A nanobody against a clostridial carrier domain

The target, a carrier domain-containing protein from a Clostridiales bacterium, presented a site of short helices and loops where aliphatic side chains lay among acidic ones. A binder had to cover the oily surface while accommodating charges that are costly to remove from water.

Target sequence: MTRRELMERICEITREATGAALSETESLKESGLDSLALVTVIAGIEERFGFFFRDDDLDPERLTTLEALAEITEKYI

Starting nanobody: EVQLVESGGGLVQPGGSLRLSCAASGSISSDYIMAWYRQAPGKGRELVAGIDSDGGISYADSVKGRFTISRDNAKNTLYLQMNSLRPEDTAVYYCAFHRILDGWVPFRTYWGQGTLVTVSS

Predicted structure:
Amino acid sequence: MTRRELMERICEITREATGAALSETESLKESGLDSLALVTVIAGIEERFGFFFRDDDLDPERLTTLEALAEITEKYI
Amino acid sequence: EVQLVESGGGLVQPGGSLRLSCAASGSISSDYIMAWYRQAPGKGRELVAGIDSDGGISYADSVKGRFTISRDNAKNTLYLQMNSLRPEDTAVYYCAFHRILDGWVPFRTYWGQGTLVTVSS
């Protein structure tokens, strides 16, 4: 799976779980995700791909953009 | 560590009501978001309702006006009152306690085992 394909699937998961649309050009916070929506997206990724993020990967300095989230996710798939 | 146990699921007719409970035990911090999720067969997990650390409540549009989320802080228990149930509400319901760092970034999530709600005539 390419990085771009993973980012598109994360966008699909986000829309399905929360109704929100993620922006490739804004940070996740600036895309309008509140704390509840963000934790929901994380949970959706875990369920869809069958893994659990380690606590160290759930770092505020890493969870900044859609691409950063995809990069972290690639470690598990 | 935090353990969550859901209860209150079951079979109910359309238009009926159920009350789900999620009892938390173990080492619980005071700063978390509590939420109910559901997952129907063959579908992704959907947020149903949540209470943020400031007490702000939100609902999915599909359940507004029918479901009520609440919490008893003394018992560390999260509730979901489900009224006017419809067949499309059929799913496994999960509770989750999310610890959040800096008011936005997830730090840790604890999940329950799930409780099945079936709405059918």

All structures and binding outcomes here came from computation, and none was measured. Residues are numbered sequentially along each chain, without an antibody numbering scheme. Every change was made in the binder, on the best design so far, called the current lead.

Step 1. Glycine 56 in CDR2, which had no steady contact, was changed to isoleucine, and leucine 101 in CDR3, which rested on target Pro60, to tryptophan. For this binder, the pair was predicted to help binding, and it became the current lead. Neither new side chain touched the target consistently. Binder Val105 reached target Leu58 and binder Thr109 reached target Ala43, while the salt bridge from binder Arg108 to target Asp55 disappeared. These contacts did not explain the gain.

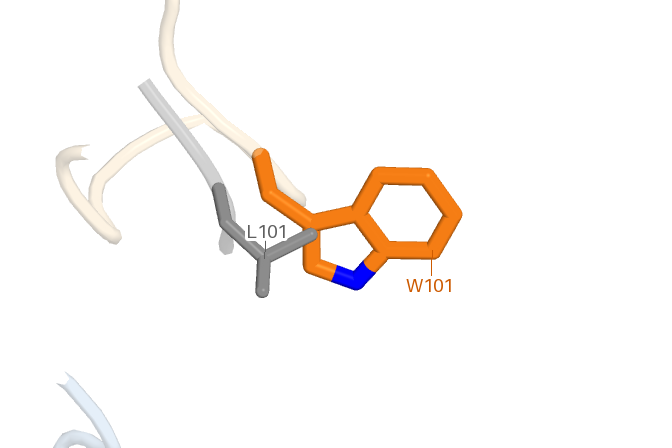
Leucine 101 to tryptophan, with the old binder laid onto the new pose, the old side chain gray and the new orange; target residues, blue in the close-ups, are too distant to appear here. These views use one predicted model apiece and draw its polar contacts as dashes; the text counts only contacts that most of the models share.

Step 2. Isoleucine 33 in CDR1, which lay against target Ser35, Leu36 and Val39, was changed to valine, and arginine 108 in CDR3, which touched target Phe52, to lysine. The modelled variant seemed to bind far less strongly than the current lead and was dropped. No reliable pose emerged, so the loss could not be traced to particular contacts.

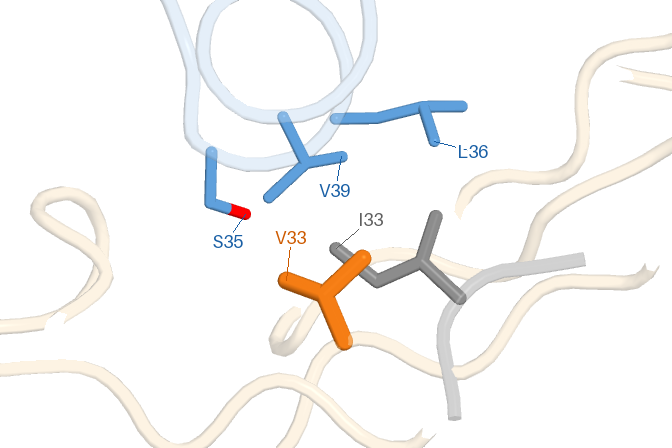
Isoleucine 33 to valine, with target Ser35, Leu36 and Val39.

Step 3. Isoleucine 33 was changed to valine alone, taking a carbon from the side chain that met target Ser35, Leu36 and Val39. The computed effect on binding was unfavorable, and the current lead stood. Of those partners, valine kept only Leu36, suggesting that it was too short to cover the patch in this pose.

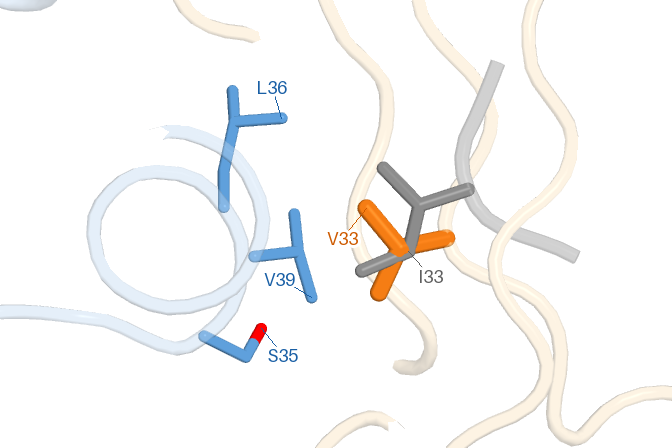
Isoleucine 33 to valine on its own, beside target Ser35, Leu36 and Val39.

Step 4. Four changes came together: isoleucine 28 to leucine, isoleucine 33 to valine, phenylalanine 107 to valine and arginine 108 to lysine. Binder Ile28 had no steady partner, Ile33 covered target Ser35, Leu36 and Val39, Phe107 lay on target Asp55, and Arg108 on target Phe52. The set was predicted to help binding and became the current lead.

The pose shifted. Binder Val33 now reached all three target residues, Val107 met target Pro60, and Lys108 formed a salt bridge with target Asp55, while Leu28 remained without a partner. In the binder's framework, Arg45 gained target Phe52, Tyr37 left target Thr40, and Leu47 lost its backbone hydrogen bond to target Ala17. Replacing an aromatic ring with an amine beside the carboxylate plausibly helped. Comparison with step 2 implicated position 28, position 107 or both, without separating them.

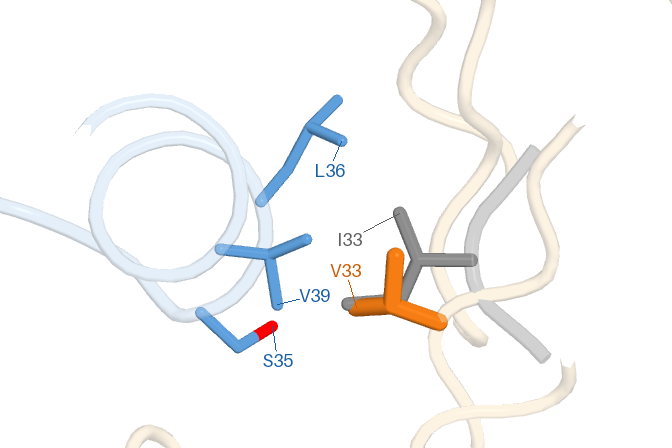
Isoleucine 33 to valine in the four-change variant, with target Ser35, Leu36 and Val39.

Step 5. Tryptophan 101, by now resting on target Pro60, was changed to alanine. This variant appeared in the model to bind more strongly than the current lead and replaced it. Alanine kept the contact, and binder Asp102 joined it on Pro60, giving up a salt bridge with target Lys29. A methyl group apparently sufficed, and removing the indole may have let the loop settle around the proline.

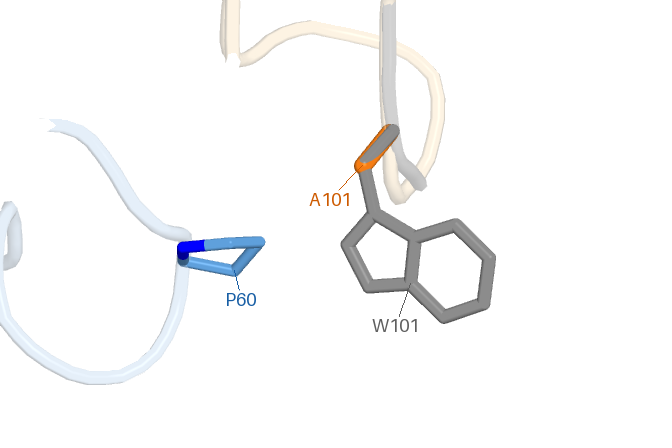
Tryptophan 101 to alanine, next to target Pro60.

Step 6. Tryptophan 104 in CDR3, which contacted target Leu28, Lys29 and Leu38, was changed to leucine. The predicted effect on binding was favorable, and the variant became the current lead. Leucine retained those partners and added target Leu33 and Asp34, while binder Val107 lay against target Pro60. A branched aliphatic chain probably fitted this leucine-lined hollow better than a broad, flat ring.

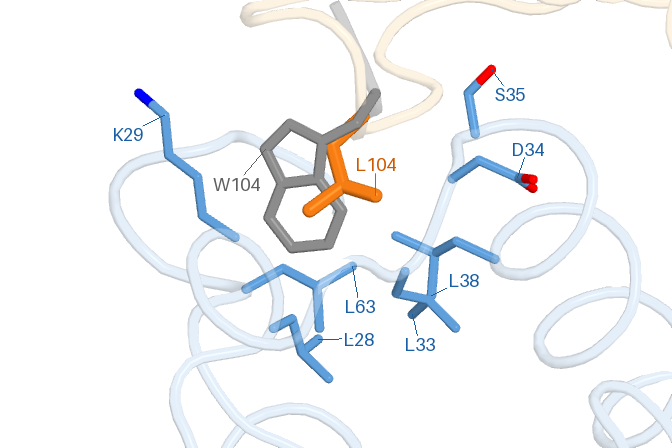
Tryptophan 104 to leucine, among target Leu28, Lys29, Leu33, Asp34, Ser35, Leu38 and Leu63.

Step 7. Threonine 109 in CDR3, whose backbone hydrogen-bonded to target Asp55, was changed to tyrosine. For this binder, the change was expected to hinder binding severely, and it was discarded. Tyrosine lay against target Leu58 and the hydrogen bond was gone. Making room for the ring may have drawn the main chain away from the carboxylate.

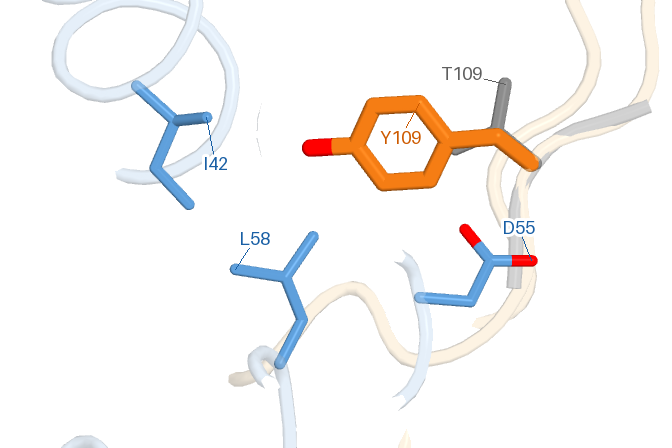
Threonine 109 to tyrosine, with target Ile42, Asp55 and Leu58.

Step 8. Leucine 104, seated among target Leu28, Lys29, Leu33, Asp34 and Leu38, was changed to glycine, and threonine 109, the partner of target Asp55, to valine. The variant seemed, by prediction, to bind much less strongly than the current lead, which was kept. Its placement on the target was uncertain. Emptying the hollow and removing a hydroxyl near an acid were both plausible causes.

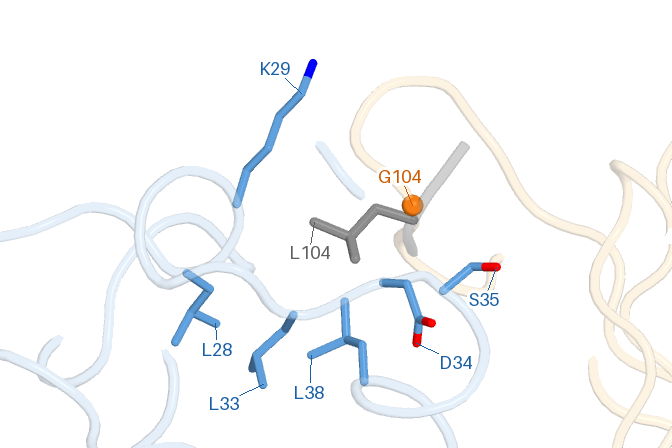
Leucine 104 to glycine, with target Leu28, Lys29, Leu33, Asp34, Ser35 and Leu38.

Step 9. Threonine 109, with its backbone bond to target Asp55, was changed to isoleucine alone. The computed effect on binding was strongly unfavorable, and the current lead stood. No dependable pose was found. Isoleucine keeps threonine's branching but is larger and nonpolar, so this result and that for tyrosine suggested a need for a small, polar residue.

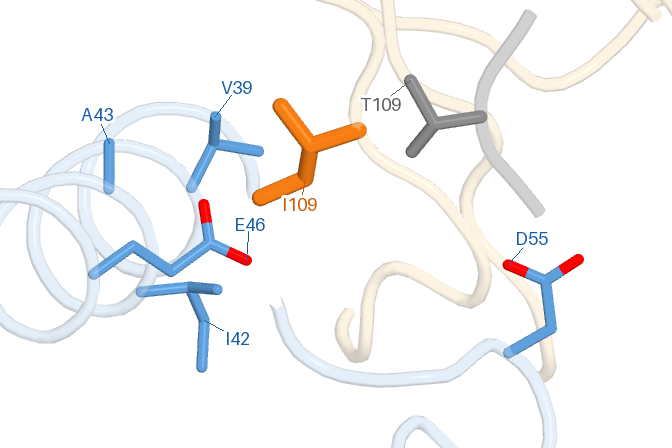
Threonine 109 to isoleucine, with target Val39, Ile42, Ala43, Glu46 and Asp55.

Step 10. Valine 33, touching target Ser35, Leu36 and Val39, was changed back to isoleucine. The reversal was predicted to hinder binding greatly and was not kept. Isoleucine had the same partners, but the pose moved: binder Tyr37 and Leu47 recovered their earlier bonds to target Thr40 and Ala17, and binder Arg45 left target Phe52. Read with step 3, this suggested that the best size at position 33 depended on the pose favored by the rest of the binder.

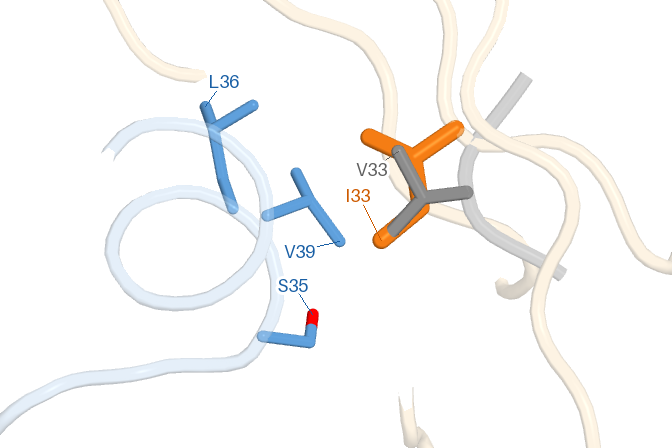
Valine 33 to isoleucine, against target Ser35, Leu36 and Val39.

Step 11. Isoleucine 56 was changed to arginine, serine 58 to threonine, leucine 104 to tryptophan and valine 107 to proline. The first had grazed target Leu36, the second rested on it, the third filled the hollow by target Leu38, and the fourth met target Pro60. The modelled variant appeared to bind far less strongly than the current lead and was set aside. Binder Arg56 gained a salt bridge to target Asp34, Thr58 stayed on target Leu36 and Pro107 met target Leu58. Binder Trp104, however, had no steady contact, and Asp102 and Val105 left target Pro60. The new ion pair apparently could not offset the loosened CDR3.

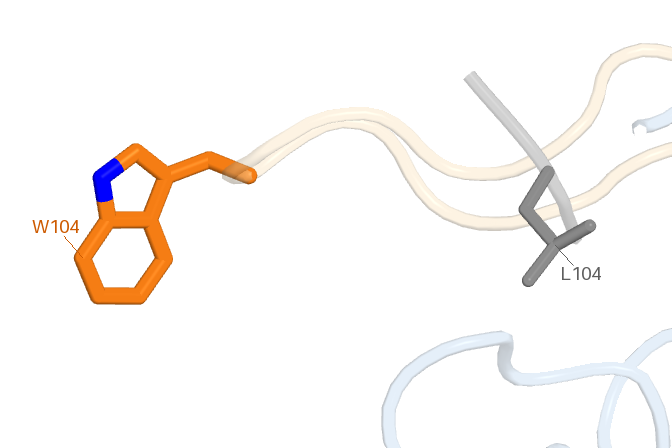
Leucine 104 to tryptophan, with the old binder laid onto the new pose and no target residue near enough to draw.

Step 12. Aspartate 52 in CDR2, which brushed target Ser35 and Leu36, was changed to threonine, and aspartate 102, which lay on target Pro60, to glycine. The predicted effect on binding was essentially nil, and the current lead remained. Binder Thr52 settled on target Leu36, the Gly102 backbone hydrogen-bonded to target Lys29, and binder Leu47 lost target Ala43. Neither carboxylate seemed essential, though opposing effects could have cancelled.

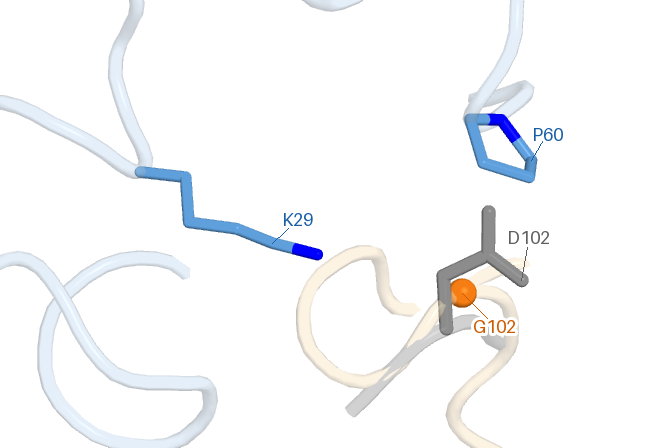
Aspartate 102 to glycine, with target Lys29 and Pro60.

Step 13. Serine 58 in CDR2, in contact with target Leu36, was changed to threonine alone. For this binder, the added methyl was expected to hinder binding markedly, and it was rejected. The Leu36 contact persisted, but the framework slid back much as in step 10, and binder Val33 lost target Ser35. The preferred pose probably left little room beside Leu36.

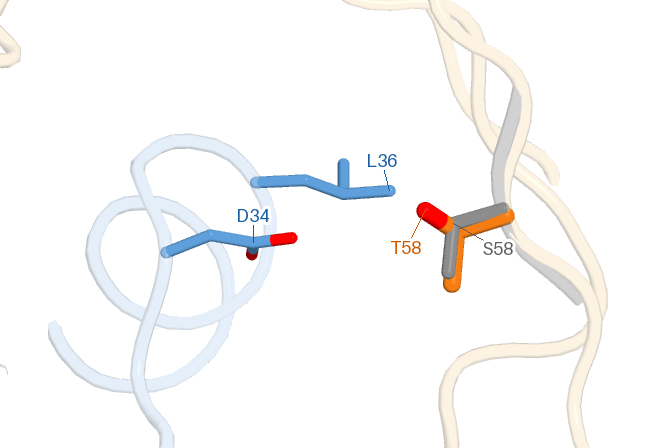
Serine 58 to threonine, with the old binder laid onto the new pose, near target Asp34 and Leu36.

Step 14. Isoleucine 56 was changed to glycine, leucine 104 to tryptophan, valine 105 to threonine and valine 107 to serine. Binder Ile56 had skimmed target Leu36, Leu104 occupied the hollow, and both valines lay on target Pro60, with Val105 also on target Asp59. In the model, the variant seemed to bind much less strongly than the current lead, which was retained. Binder Trp104 hydrogen-bonded to target Leu33 and Ser35, and Thr105 to the backbone of target Leu58, while Ser107 lost Pro60 and Gly56 remained marginal. The new bonds may not have repaid the cost of burying polar groups, but no single change could be blamed.

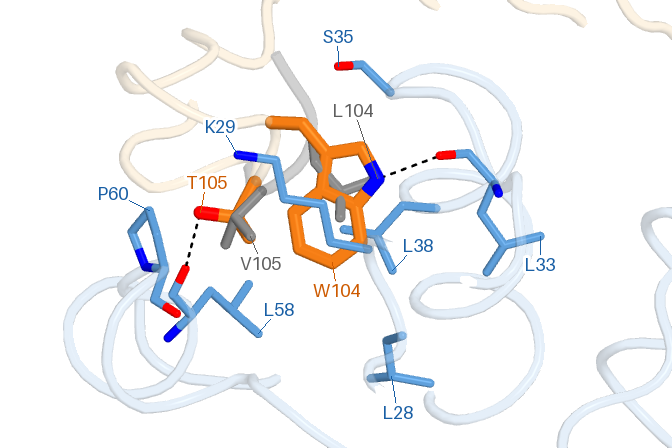
Leucine 104 to tryptophan and valine 105 to threonine, with target Leu28, Lys29, Leu33, Ser35, Leu38, Leu58 and Pro60.

Step 15. Isoleucine 100 in CDR3, resting on target Ser35, was changed to glutamate, and valine 105, on target Asp59 and Pro60, to isoleucine. The computed effect on binding was heavily unfavorable, so the current lead stood. Binder Glu100 hydrogen-bonded to target Ser35, and Ile105 spanned target Leu58, Pro60 and Leu63. Yet binder Val33 lost target Ser35 and Val39, and Arg45 lost target Phe52. Either added charge near an acidic surface or added bulk could have disturbed the fit.

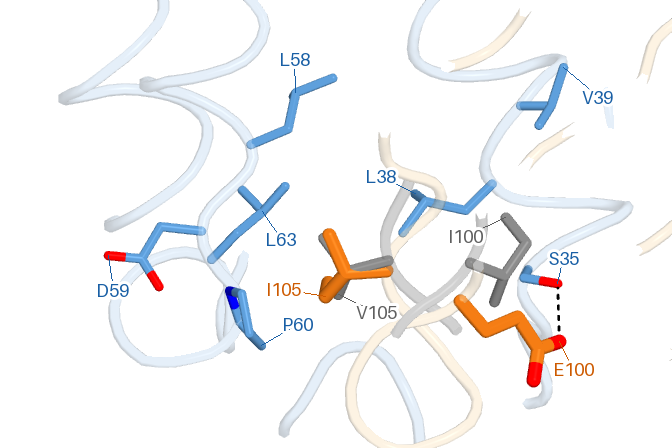
Valine 105 to isoleucine and isoleucine 100 to glutamate, with target Ser35, Leu38, Val39, Leu58, Asp59, Pro60 and Leu63.

Step 16. Valine 33, on target Ser35, Leu36 and Val39, was changed to tyrosine, and isoleucine 100, also on target Ser35, to leucine. The pair was predicted to hinder binding severely and was dropped. The model gave no trustworthy pose. Crowding by tyrosine would agree with step 10, although the leucine was not tested separately.

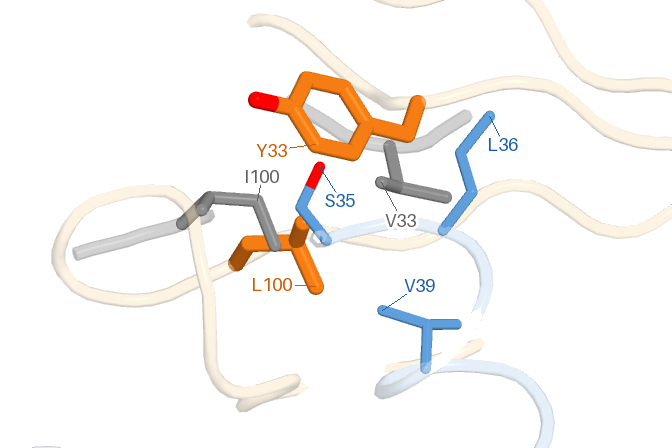
Valine 33 to tyrosine and isoleucine 100 to leucine, with target Ser35, Leu36 and Val39.

Step 17. Leucine 104, contacting target Leu28, Lys29, Leu33, Asp34 and Leu38, was changed to valine. The modelled variant appeared to bind less strongly than the current lead and was not adopted. Valine reached only target Leu38, and binder Ala101 lost target Pro60. The shorter chain probably left the hollow partly empty.

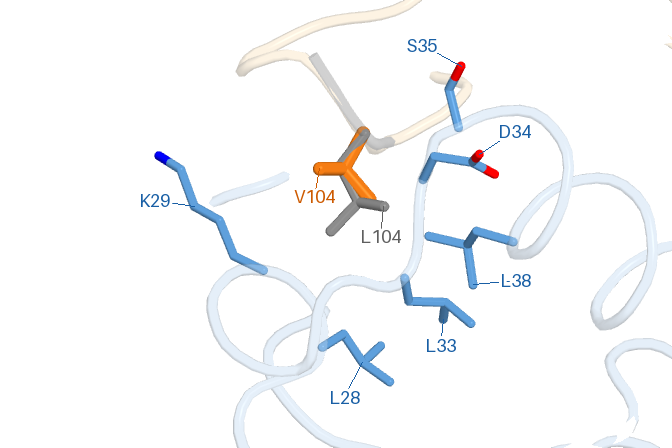
Leucine 104 to valine, with target Leu28, Lys29, Leu33, Asp34, Ser35 and Leu38.

The best design overall was that of step 6, with a confidently modelled interface and predicted binding far stronger than at the start. It carried Leu28, Val33, Ile56, Ala101, Leu104, Val107 and Lys108 in place of the original residues.

Final nanobody: EVQLVESGGGLVQPGGSLRLSCAASGSLSSDYVMAWYRQAPGKGRELVAGIDSDGIISYADSVKGRFTISRDNAKNTLYLQMNSLRPEDTAVYYCAFHRIADGLVPVKTYWGQGTLVTVSS

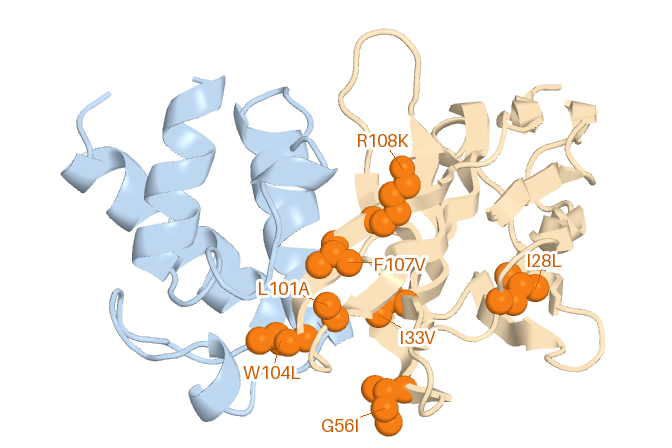
The final complex, with the target pale blue, the binder pale orange and the side chains that differ from the start as orange spheres.

Against this target, the predictions favored a CDR3 of modestly sized, mostly nonpolar side chains. Leucine at binder position 104 suited the hollow between target Leu28, Leu33 and Leu38 better than tryptophan or valine. Binder Ala101, Val105 and Val107 gathered around target Pro60, while Pro106 covered target Leu38, Val39 and Ile42. At the acidic edge, target Asp55 was met by the charge of binder Lys108 and the backbone of a small, polar Thr109. Binder Val33 and Ser58 lay against target Leu36 in a pose that also placed framework Arg45 by target Glu46 and Phe52, and Leu47 on target Thr40 and Ala43.

In that pose, the predictions disfavored even one extra carbon at binder positions 33 or 58, tryptophan at 101, and larger, more hydrophobic residues at 109. Variants that gained hydrogen bonds or a salt bridge while losing close nonpolar packing generally fared poorly in the models.